# Side-chain swaps in a minibinder against a maleylpyruvate isomerase domain protein

The target was a mycothiol-dependent maleylpyruvate isomerase metal-binding domain-containing protein from Pseudonocardiaceae: MSTAQHLAATNAAFAKVVAGIRPDQLDSPTPCAEFDVRALGAHVLRYGPALEGAASKGASTPAQPGDGPWADEVRAQVERCTSAWASPEAWEGVTTMGGPDPLPAPLIGNMVLCEYVVHAWDLARATGQEVELDPDLVAAVHAELVRTAPMGRERGAFGPEAPVPHDAPVLDRLLGLAGRDPRWTA

The starting design was a 64-residue minibinder: GKEEEEKIMRELKVLINELRAHGEDTSEEFVFKLYVGILNTIFGIPVDEETKKTIRRILREALQ

The target site combined a hydrophobic surface, including L103, P104, L107, M111 and M151, with the charged residues D101, E144, R147, E154 and R155. The binder's first helix supplied mostly charged contacts, and its second mostly nonpolar ones. Below, positions up to 64 are the binder's and higher ones the target's. All structures were computer models, and every effect on binding was predicted from them rather than measured.

## I to L at position 38

In the second helix, I38 rested against the target's P104, L107 and M151. When leucine was introduced, the predicted complex was far weaker, and the starting design remained the current lead. No reliable pose emerged. Since the two residues are isomers, side-chain shape probably mattered here.

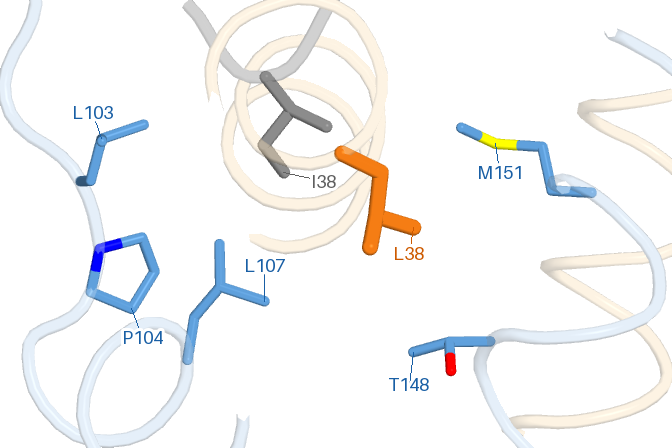
I to L at position 38, with the old side chain gray, the new one orange, and target residues including P104, L107 and M151 blue. These views use one predicted model apiece and draw its polar contacts as dashes; a bond that most other predictions lack is treated as absent in the text.

## E to L at position 11

The next step concerned E11, in the first helix, which touched M151 and formed a salt bridge with R155 while lying near the like-charged E154. Leucine hurt predicted binding badly. The variant could not be placed with confidence, but losing the salt bridge was a plausible cause.

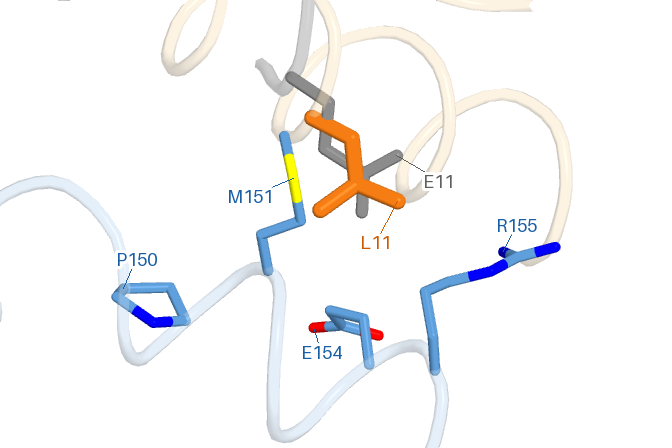
E to L at position 11, beside target M151, E154 and R155.

## L to W at position 15

L15, in the first helix, only grazed P104. Tryptophan was flagged for a predicted loss of affinity. It gained packing against L107, so the contacts alone did not explain the result.

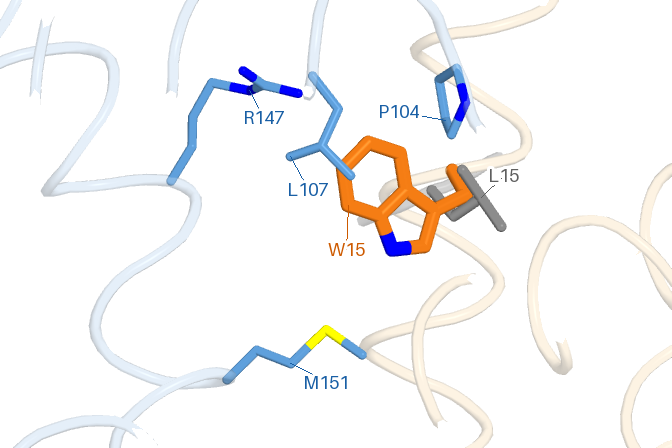
L to W at position 15, beside target P104, L107, R147 and M151.

## K to I at position 33 and T to N at position 41

In the second helix, K33 brushed P102, while T41 hydrogen-bonded to D101 and leaned on L103. With both swapped, the design ended up a weaker predicted binder.

I33 made only glancing contacts. N41 kept L103 and hydrogen-bonded to T96 and the backbone of M97 and D101. Other contacts shifted too: the target's R147 traded E18 for E24 as its salt-bridge partner, and L34 left P102. This rearrangement may have outweighed the new bonds, though neither swap could be blamed alone.

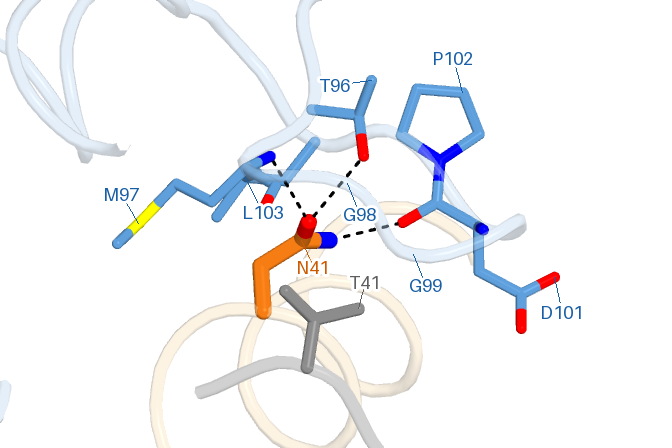
T to N at position 41, beside target T96, M97, D101 and L103.

## G to N at position 37 and F to D at position 43

Also in the second helix, G37 skimmed D101, P102 and L103, and F43 lay across M151, G152, R155 and A157. The pair of swaps, placed in the current lead, shifted predicted binding sharply for the worse. No dependable pose resulted. Crowding at 37 or a partly buried charge at 43 could have been responsible.

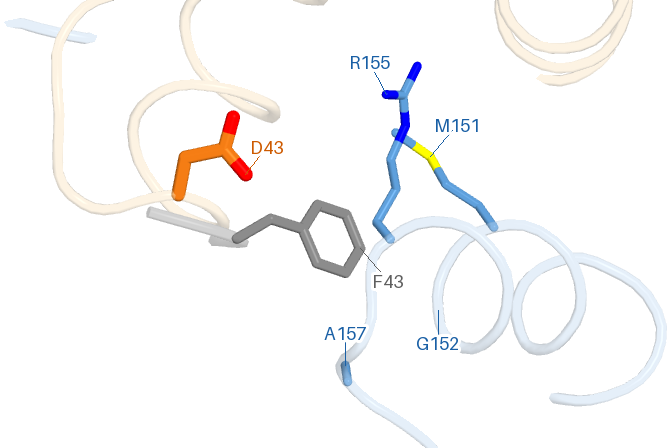
F to D at position 43, overlaid on the earlier design's pose beside target M151, G152, R155 and A157.

## E to N at position 11

E11 paired with R155 and touched M151. When asparagine was introduced, the modelled complex was weaker. N11 kept M151 and hydrogen-bonded to E154, but lost the salt bridge. The new bond may explain why it cost less than leucine.

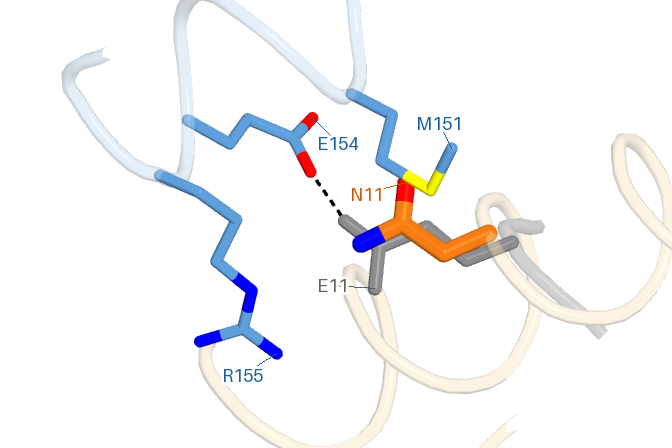
E to N at position 11, beside target M151, E154 and R155.

## N to R at position 40

This step concerned N40, a second-helix residue hydrogen-bonded to D101. Arginine helped predicted binding, and the variant became the current lead. R40 formed a salt bridge with D101, apparently worth more than the hydrogen bonds it replaced, including that of neighboring T41.

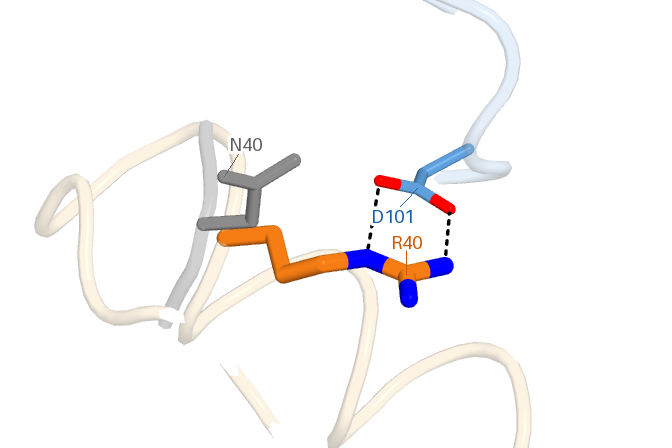
N to R at position 40, beside target D101.

## R to E at position 40

R40 now held the salt bridge to D101. Glutamate was flagged for a large predicted loss of affinity, so arginine stayed. Although the pose was uncertain, repulsion between carboxylates would fit the order at this position: positive, then neutral, then negative.

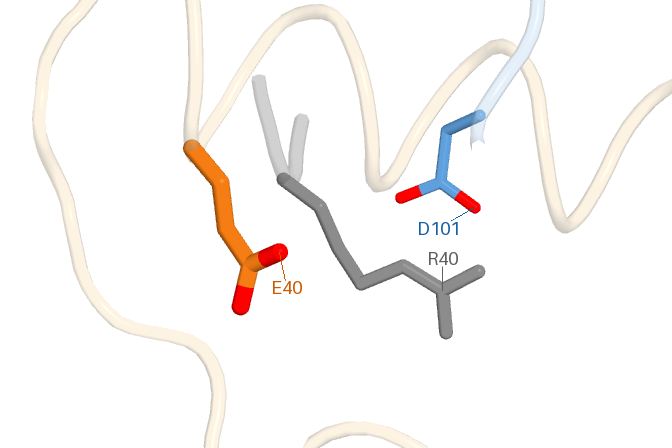
R to E at position 40, beside target D101.

## E to W at position 11

In the current lead, E11 still met M151 and R155. With tryptophan swapped in, the design ended up a far weaker predicted binder. W11 retained only M151, suggesting that extra nonpolar surface could not replace the charge pair.

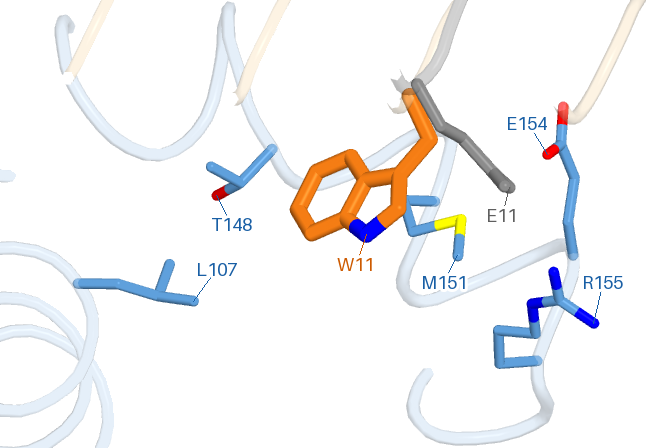
E to W at position 11, with target residues including M151, E154 and R155.

## E to Q at position 24 and Y to Q at position 35

The loop residue E24 hydrogen-bonded to the backbone of G93, and Y35 of the second helix to R155. Two glutamines, placed in the current lead, left predicted binding about where it was and were not kept. Q24 scarcely reached G93, Q35 had no lasting target contact, and F43 lost M151. Neither hydrogen bond appeared essential.

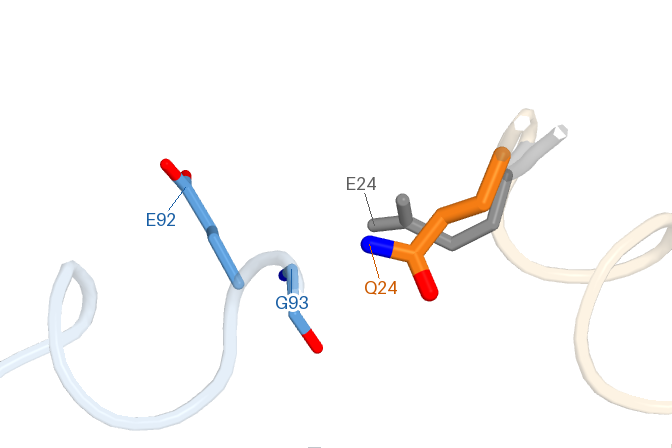
E to Q at position 24, beside target E92 and G93.

## K to R at position 33

K33 made only light contact with P102. When arginine was introduced, the complex was predicted to be about as tight, and lysine stayed. R33 settled against P102 but found no charged partner, perhaps explaining the lack of gain.

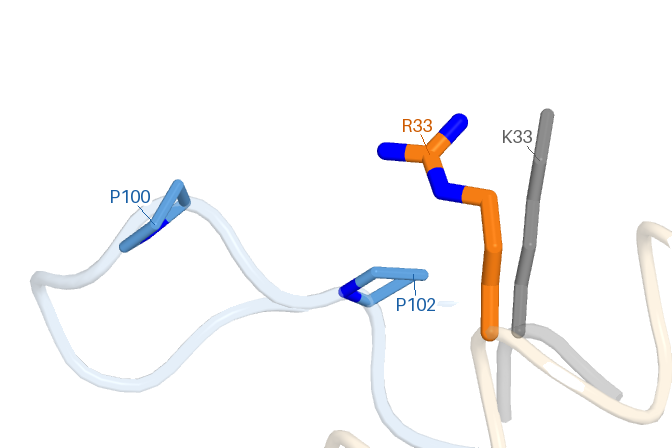
K to R at position 33, beside target P100 and P102.

## F to I at position 43

Next came F43, which covered M151, G152, R155 and A157. Isoleucine made little difference to predicted binding and was not adopted. I43 kept M151 and R155; nearby, I42 gained I108 while I45 lost R155. A smaller hydrophobic residue seemed sufficient.

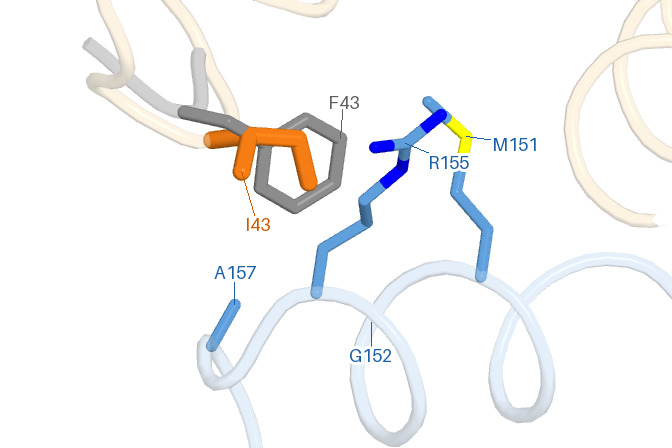
F to I at position 43, beside target M151, G152, R155 and A157.

## E to V at position 11 and E to S at position 24

E11 bridged to R155, and E24 bonded to the G93 backbone. The double swap was flagged for a large predicted loss of affinity. V11 touched only M151, and S24 made no stable target contact. Earlier steps pointed toward position 11 as the cause, although this one did not separate the two.

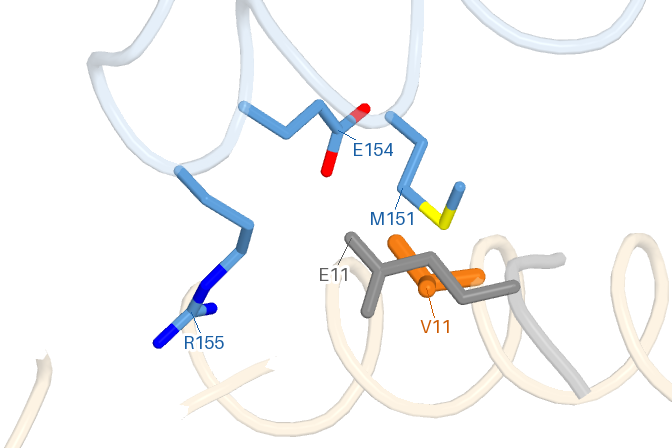
E to V at position 11, beside target M151, E154 and R155.

## I to F at position 42

I42, in the second helix, nestled against L103 and M111. With phenylalanine swapped in, the design ended up a much weaker predicted binder. F42 kept M111 but exchanged L103 for I108, and T41 regained its hydrogen bond to D101. The larger ring may have fitted this surface poorly.

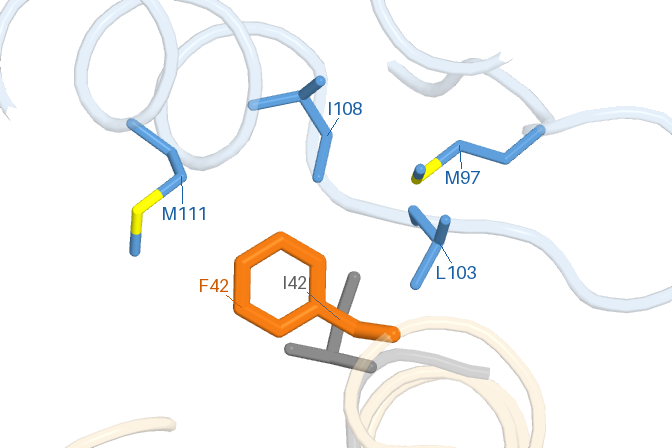
I to F at position 42, beside target M97, L103, I108 and M111.

## V to I at position 14

V14, in the first helix, lay against R147. Isoleucine, placed in the current lead, shifted predicted binding favorably and was carried forward with R40. I14 contacted T148, and E11 added packing against R155. The extra carbon probably improved the local fit.

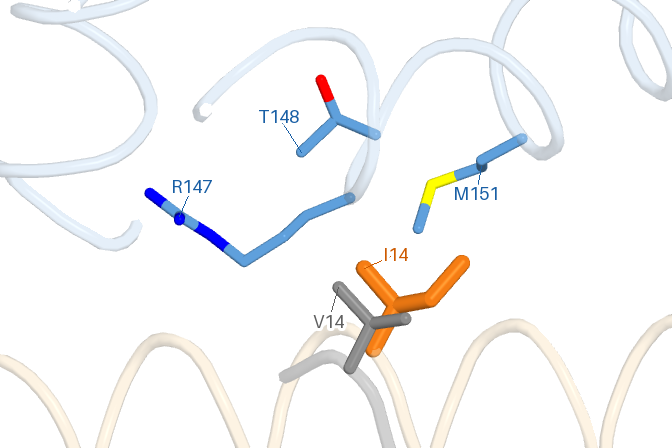
V to I at position 14, beside target R147, T148 and M151.

## E to F at position 18 and R to K at position 20

In the first helix, E18 touched R147 and T148 and formed a salt bridge with R147, but sat near the like-charged E144. R20 had no persistent target contact. When both swaps were introduced, the predicted complex was tighter, and both were kept.

F18 lay against P106, L107 and T148, while K20 still had no steady partner. H22 gained a hydrogen bond to E144, and I38 gained packing against M151. Nonpolar burial and relief of repulsion at 18 offered a likely explanation, though neither swap was tested alone.

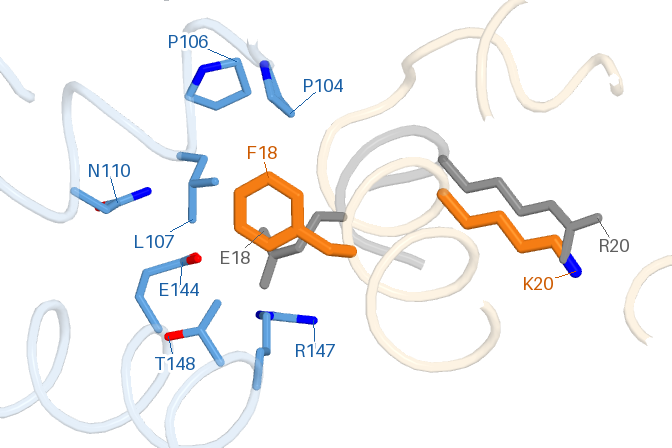
E to F at position 18 and R to K at position 20, with target residues including P106, L107, E144, R147 and T148.

## What the target wanted

The best design carried I14, F18, K20 and R40, and was predicted to bind far better than the start: GKEEEEKIMRELKILINFLKAHGEDTSEEFVFKLYVGILRTIFGIPVDEETKKTIRRILREALQ

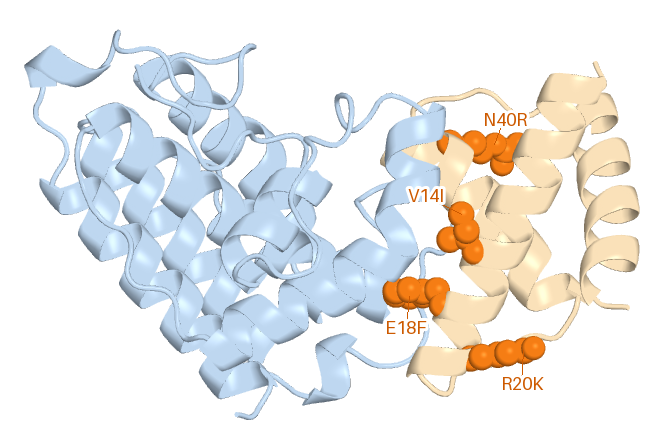
The final complex, with the target pale blue, the binder pale orange, and side chains that differ from the start as orange spheres.

The predictions favored a hydrophobic face supported by two charge pairs: glutamate at binder position 11 against target R155, and arginine at 40 against D101. Isoleucine was preferred at 38 and 42, over the target's L103, P104, L107, M111 and M151. It was also preferred at 14, which met M151 in the confidently modelled final interface. Phenylalanine at 18, tested only alongside K20, extended the nonpolar face to P106.

Position 43 accepted phenylalanine or isoleucine, 33 accepted lysine or arginine, and 24 and 35 together tolerated glutamine. The predictions argued against removing the charge at 11, putting an acid at 40, substituting leucine at 38, or adding aromatic bulk at 15 or 42.